Mutations in a nanobody directed at a RimI-like acetylase from Tolumonas

A tyrosine on one helix of the target, a ribosomal protein S18 acetylase RimI-like enzyme from Tolumonas, lay against three CDR3 side chains of the starting nanobody. Binding was never measured, and all structures and effects described here came from a structure prediction model.

Target sequence: MLSLMIIRAIKETDWPAILRIQNEVYPDIVPESEAVLRSKTKLGPTTCLTICDRQNNVAGYCLAHPWTQDPASLHSIYEMPSAPQLLYIHDMAIAPSYAGKRLGNRTLQYLQSWAKKHGYTTLSLVSLGQAVSYWQQHGFLHTGLQVDTDQYGEGASYMLKQI

Starting nanobody: QVQLQESGGGLVQAGGSLRLSCAASAAIFSNYAMGWYRQAPGKERAAAAAATTGGRTWAADSVKGRFTISRDNAKNTVYLQMNSLKPEDTAVYYCAAFLWQFGSVDYWGQGTQVTVSS

Predicted structure:
């Protein structure tokens, strides 16, 4: 029996599942430490999200926060910028066992609604090369700014969406 | 046009083996993780096994050690070797091409029936 999926703020008991999902989803990049991932929740306490069923089985996570026009680096901990201009999606990942349920789409819709409610008109992210088509389908456009392909891999792109 | 072509389903006795194949276009195969989902009677479709473009594999706990997924990049084909089959493995098996990061399935096969008799 598959329960309805819930999107909520990350809580302490979610972190083991979040780390497992990071390892499952990103086999080709160096995983970020728990300390780095947790630091995003201080920047975006209501945009760092768990996707779960009604039994609290974690299906995915998202780390997003207000940010500036420049992309953030992987493996880094930042303080909140003084004048954030956009909502930055640092990470969004769905566990393989929950594939095929459109959970990424629902999470993005949640973030877009949040951004509009809080006065942000722009979303930004660095897409991995194989994920570019997903973000393009959702209205993200290449910026042409240089990204660190040592960290993100070949084909990675800094992308923006006006909402 | 059929973008994912499954084959290899059928009827088998418990303890037996089957090998499923799924051929895809080069464009799909090179840009997507490939996997097998199954839907048992009265259940929701669930991922059974998958392989990334880089060749890493994943399998659900219920089939781990019994099912092996492999990719043949030269033939744009993914295989599911199913050993030690049990009646509870009875399902329609679907080949899928999906974006691994988001669990977004962009292409489904037609499905092939696997029936495991006791």
């Amino acid at each position: 029996m598959l329960s309805l999926m819930i999107i909520r703020a990350i809580k302490e008991t979610d972190w083991p599942a979040i780390l497992r999902i990071q390892n499952e989803v990103y086999p080709d990049i160096v995983p970020e430490s728990e300390a780095v991932l947790r630091s995003k929740t201080k920047l975006g306490p209501t945009t760092c999200l768990t996707i779960c069923d009604r039994q609290n089985n974690v299906a995915g996570y998202c780390l997003a926060h207000p940010w500036t026009q420049d992309p953030a680096s992987l493996h880094s901990i930042y303080e909140m910028p003084s004048a954030p201009q956009l909502l930055y999606i640092h990470d969004m990942a769905i566990a393989p066992s929950y594939a095929g349920k459109r959970l990424g789409n629902r999470t993005l819709q949640y973030l877009q609604s949040w951004a509009k409610k809080h006065g942000y008109t722009t979303l930004s992210l660095v897409s991995l090369g194989q994920a570019v088509s997903y973000w393009q389908q959702h209205g993200f456009l290449h910026t042409g700014l240089q990204v660190d392909t040592d960290q993100y891999g070949e084909g990675a792109s800094y992308m923006l969406k006006q909402i | 046009q059929v973008q994912l072509q499954e084959s290899g389903g059928g009827l088998v006795q418990a303890g037996g083996s089957l090998r499923l194949s799924c051929a895809a276009s080069a464009a799909i195969f090179s840009n997507y993780a490939m996997g097998w989902y199954r839907q048992a009677p009265g259940k929701e479709r669930a991922a059974a096994a998958a392989a990334t473009t880089g060749g890493r594999t994943w399998a659900a706990d219920s089939v781990k050690g019994r099912f092996t997924i492999s990719r043949d990049n030269a033939k744009n084909t993914v295989y599911l070797q199913m050993n030690s089959l049990k009646p509870e493995d009875t399902a329609v098996y679907y080949c899928a091409a999906f974006l691994w990061q988001f669990g977004s399935v962009d292409y489904w096969g037609q499905g092939t029936q696997v029936t495991v008799s006791s």

Residues were numbered sequentially along each chain, not by an antibody scheme. The tyrosine was target Y134, and the site extended from it across strand residues M92 to I94, the loop from P96 to K101, and the segment from E24 to P27. Each design carried one new mutation and was compared with the working design, the best obtained up to that point.

The first design carried F102Y in CDR3, where the phenylalanine had rested against target M92, A131, Y134 and W135. Relative to the starting nanobody, the mutation was predicted to weaken the association, and it was not kept. The tyrosine retained all four contacts and added a hydrogen bond to W135, but binder Q101 lost its hydrogen bonds to target Y26 and the M92 backbone. Accommodating a hydroxyl in this largely nonpolar pocket may have disturbed the neighbouring residue.

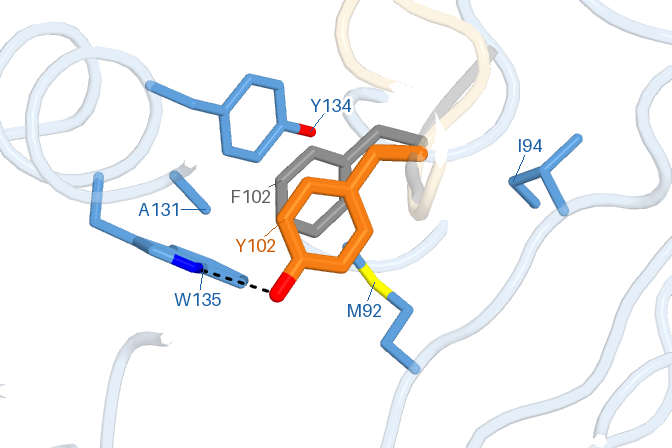
F102Y is shown with target M92, A131, Y134 and W135, with the old side chain in gray, the new one in orange and target residues in blue. Throughout, dashed lines are the polar contacts of just the one model drawn; some don't hold up in repeat predictions, and the text doesn't count them.

Q101L replaced a CDR3 glutamine that lay against target V25 and Y26, formed hydrogen bonds to Y26 and the M92 backbone, and paired its own backbone with that of I94. The mutation was classed as strongly affinity-reducing in the prediction and was dropped. No reliable binding arrangement emerged. Leucine is similar in size but lacks the amide, which suggested that the position depended on side-chain hydrogen bonds.

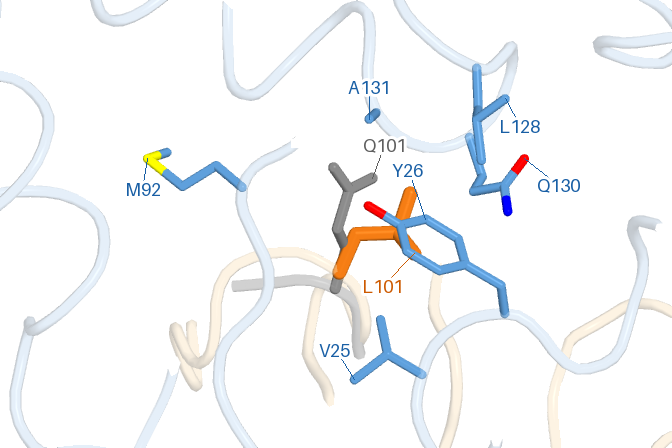
Q101L is shown with target V25, Y26 and M92.

W58N altered a CDR2 tryptophan that covered target P96 and S97. The computed call was much worse, and the tryptophan stayed. The nanobody could not be placed on the target with confidence. Proline rings stack well on aromatic faces, and the small, polar asparagine probably could not supply such a surface.

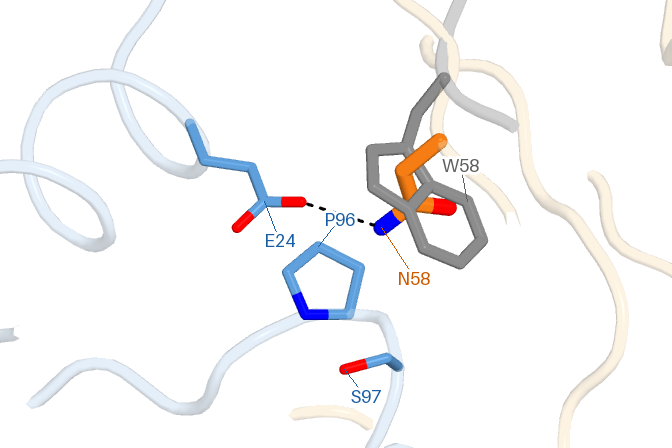
W58N is shown with target E24, P96 and S97.

G103L added a side chain to a CDR3 glycine whose backbone was hydrogen-bonded to that of target G100. Compared with the working design, the modelled association was far weaker, and the mutation was rejected. The prediction gave no dependable complex. The two backbones probably approached too closely to leave room for leucine.

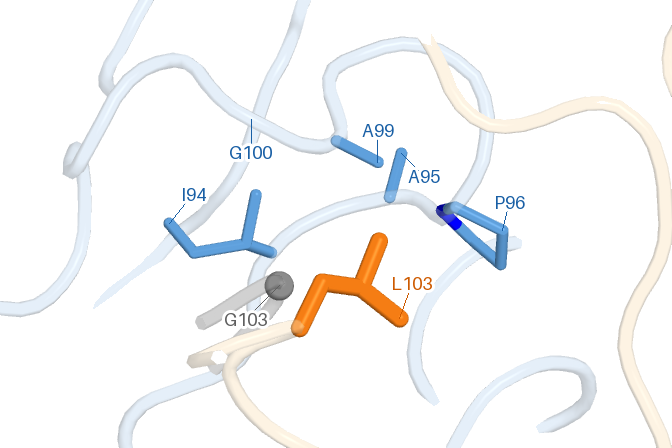
G103L is shown with target I94, A95, P96, A99 and G100.

L99W enlarged a CDR3 residue that had touched only target Y134. It was predicted to be affinity-enhancing and became part of the working design. The tryptophan lay against both S133 and Y134, and binder S104 gained a hydrogen bond to target N105. The broad indole ring likely covered more of the helix surface than leucine had.

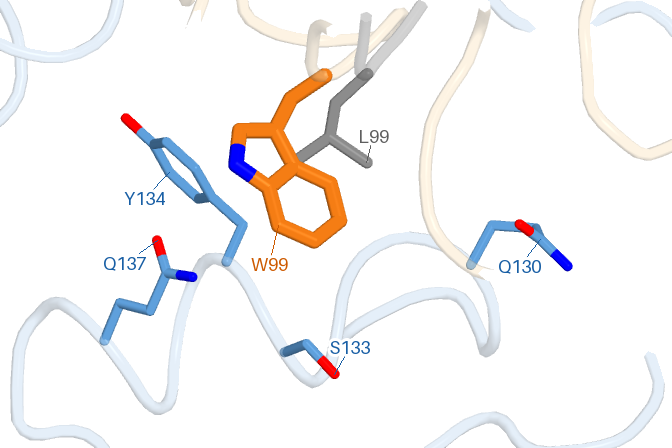
L99W is shown with target Q130, S133, Y134 and Q137.

G103R, made on the L99W background, placed arginine at the glycine that bonded to the target G100 backbone. The prediction came out far worse, and glycine was retained. The model found no convincing way to dock this design. A flexible, charged side chain appeared to fit no better than leucine, pointing to a constraint of space or loop shape.

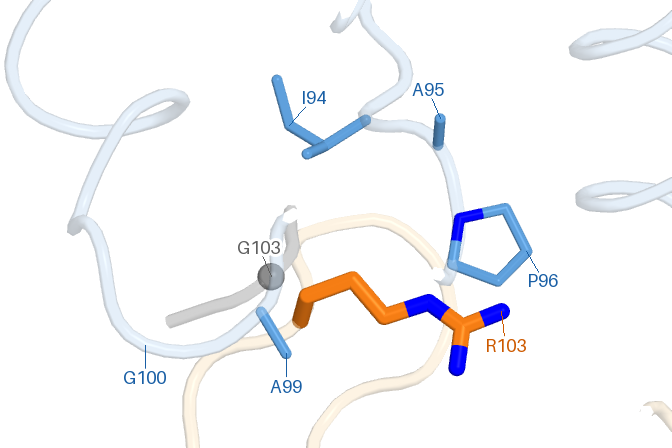
G103R is shown with target I94, A95, P96, A99 and G100.

G103Y introduced an aromatic ring at the same backbone contact with target G100. Relative to the working design, it was expected to weaken the association greatly and was discarded. The position of the nanobody was again uncertain, consistent with a lack of room beside the target loop.

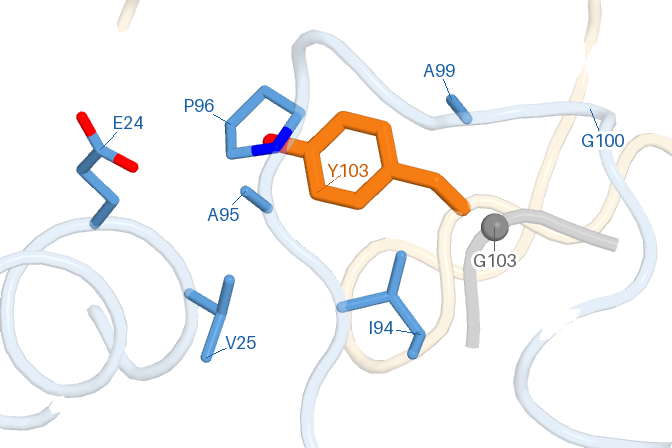
G103Y is shown with target V25, I94, P96, A99 and G100.

D106S removed a negative charge from a CDR3 residue that only grazed target Q137. The mutation was approximately affinity-neutral in the model, and the working design kept the aspartate. Serine made no persistent contact with the target. Binder W99 gained a hydrogen bond to target S133, while binder S104 lost its bond to target N105. These changes may have offset each other, or may each have mattered little.

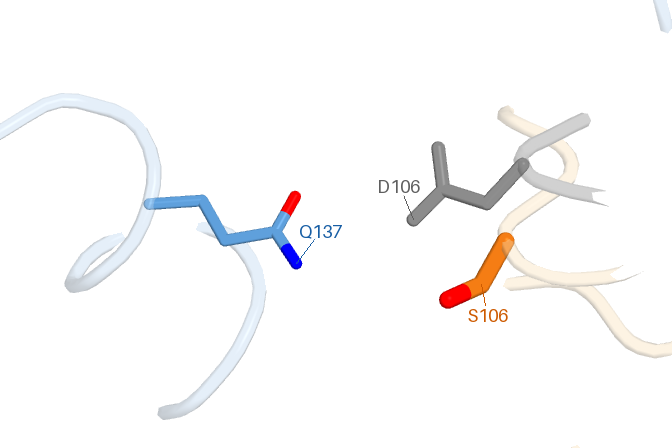
D106S is shown with target Q137.

W100K replaced a CDR3 tryptophan that sat against target V25 and P96 and formed a hydrogen bond to the V25 backbone. The computed verdict was much worse, so the mutation was not adopted. No trustworthy bound structure was obtained. Lysine can donate hydrogen bonds, but its narrow, charged side chain was probably a poor substitute for a flat ring against two nonpolar residues.

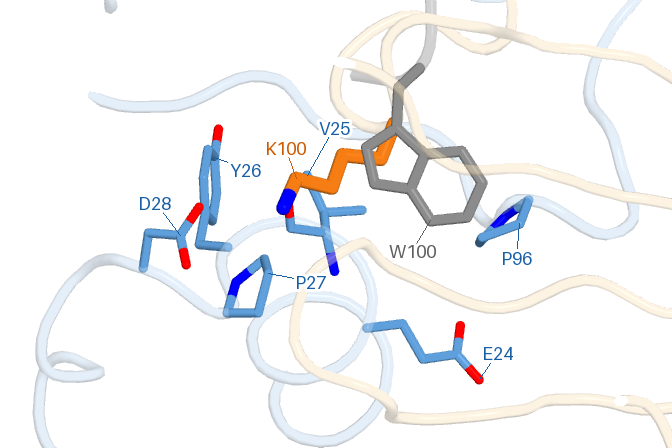
W100K is shown with target E24, V25 and P96.

R56F changed a CDR2 arginine that leaned on target P27. Against the working design, it was predicted to strengthen the association, and it was carried forward with L99W. Phenylalanine touched the same proline, so the contacts alone did not explain the gain. An uncharged aromatic face may have suited the proline ring better than arginine did.

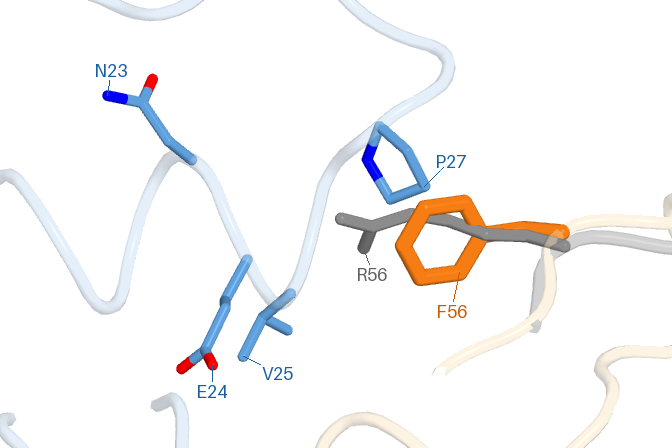
R56F is shown with target E24, V25 and P27.

F102I, made on the R56F+L99W background, put a branched aliphatic residue in place of the ring that contacted target M92, A131, Y134 and W135. The model marked it as affinity-reducing, and it was set aside. Isoleucine touched only target G104 and Y134. Binder S104 came to rest against Y134 and lost its hydrogen bond to target N105. Nonpolar character alone seemed insufficient, since the shorter side chain no longer reached the rest of the pocket.

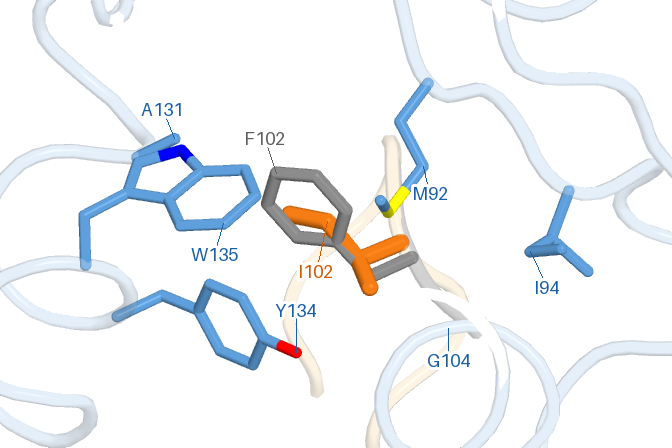
F102I is shown with target M92, G104, A131, Y134 and W135.

G103R was then examined on this newer background, where the glycine still bonded to the backbone of target G100. The predicted result was far worse, and the working design was unchanged. As before, the complex could not be modelled with confidence, indicating that R56F had not relieved the apparent constraint at this position.

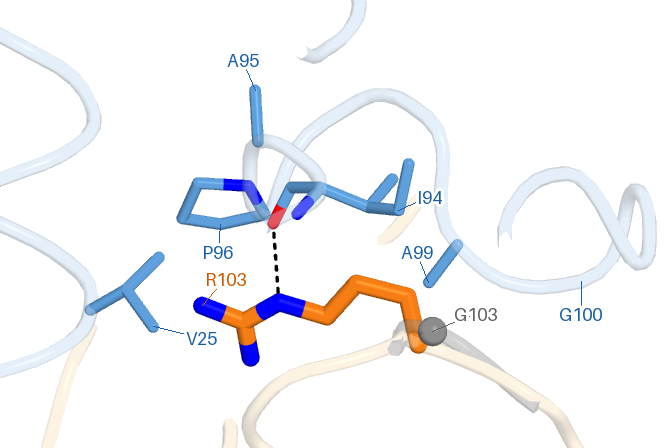
G103R is shown with target V25, I94, A95, P96, A99 and G100.

F102S placed a small polar residue in the pocket where phenylalanine met target M92, A131, Y134 and W135. Relative to the working design, the computed association weakened sharply, and the mutation was not retained. Serine touched only Y134. Binder F98 and V105 picked up contacts with target A99 and G100, respectively, but the hydrogen bonds from binder S104 to target N105 and from binder D106 to target Q137 were lost. The penalty exceeded that of isoleucine, probably because even more of the pocket was left empty.

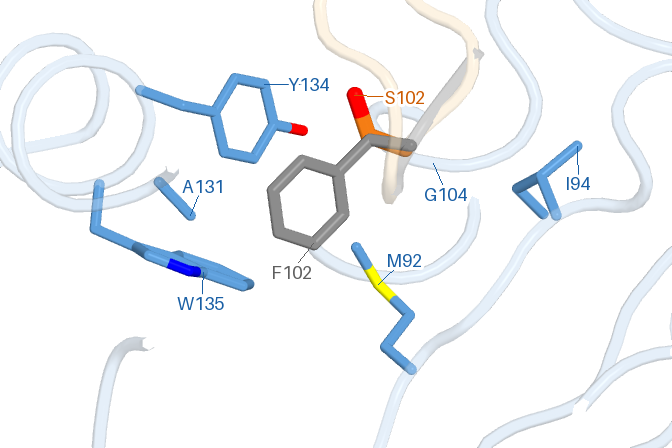
F102S is shown with target M92, A131, Y134 and W135.

G103S added a small hydroxyl-bearing side chain at the backbone contact with target G100. It was predicted to be strongly affinity-reducing and was rejected. Serine preserved the backbone bond, formed hydrogen bonds to the backbones of target I94 and A95, and touched I94 and A99, while binder S104 lost its bond to target N105. The added contacts did not account for the outcome. Together with the leucine, arginine and tyrosine results, it suggested that even a small side chain crowded the site or disfavored a loop conformation available to glycine.

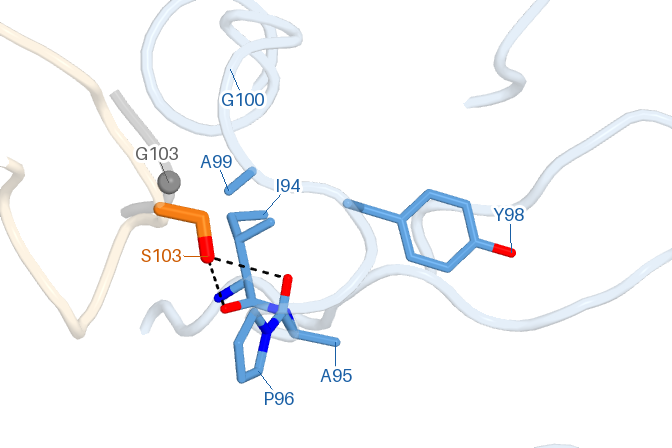
G103S is shown with target I94, A95, A99 and G100.

W99D exchanged the tryptophan lying on target S133 and Y134 for a short acidic residue. The modelled outcome was worse, and the tryptophan remained. Aspartate only brushed target Q130, A131 and Y134. Binder W100 gained a hydrogen bond to the target E24 backbone, and binder S104 traded its bond to target N105 for contact with Y134. Like the comparison with leucine, this suggested that the position benefited from broad coverage of the helix.

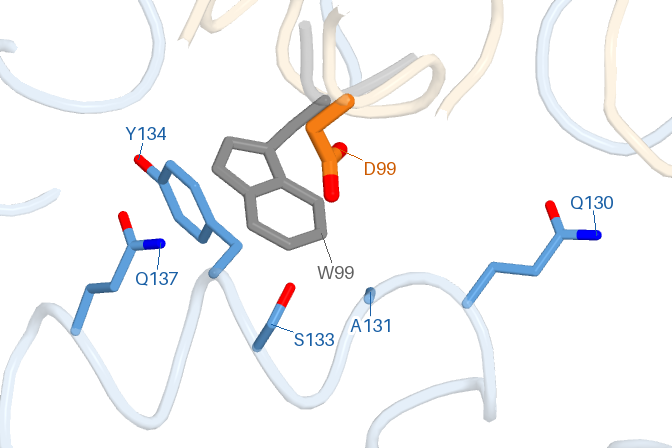
W99D is shown with target Q130, A131, S133, Y134 and Q137.

The best design overall was R56F+L99W. It was predicted to bind far better than the starting nanobody, and its interface was modelled with confidence.

Final nanobody: QVQLQESGGGLVQAGGSLRLSCAASAAIFSNYAMGWYRQAPGKERAAAAAATTGGFTWAADSVKGRFTISRDNAKNTVYLQMNSLKPEDTAVYYCAAFWWQFGSVDYWGQGTQVTVSS

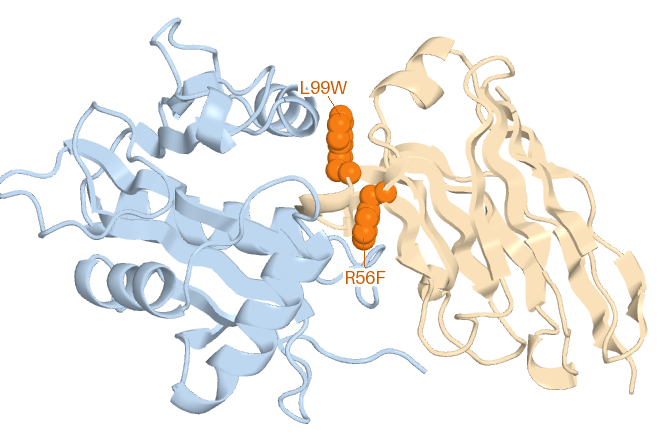
The whole final complex is shown with the target in pale blue, the binder in pale orange and the side chains that differ from the start as orange spheres.

The predictions favored an interface carried by binder positions 99 to 103 in CDR3, supported by 56 and 58 in CDR2. In CDR3, they favored tryptophan at 99 over target S133 and Y134, tryptophan at 100 against target V25 and P96, and a glutamine amide at 101 bonding to target Y26 and the M92 backbone. Phenylalanine best suited 102, in the pocket of target M92, A131, Y134 and W135, and glycine best suited 103, beside target G100. In CDR2, aromatic rings were preferred against the target prolines, with F56 on P27 and W58 on P96. Binder position 106 tolerated serine. The framework contacts of binder Y37 with target A99 and of binder E44 with target L2 and K101 were present in both the starting and final designs, but these positions were not varied.

The predictions disfavored every side chain tried at 103, loss of the amide at 101, an added hydroxyl or a smaller residue at 102, and polar or charged replacements for the tryptophans. Extra hydrogen bonds did not by themselves signal improvement, as F102Y and G103S each made new ones and both lowered the predicted affinity.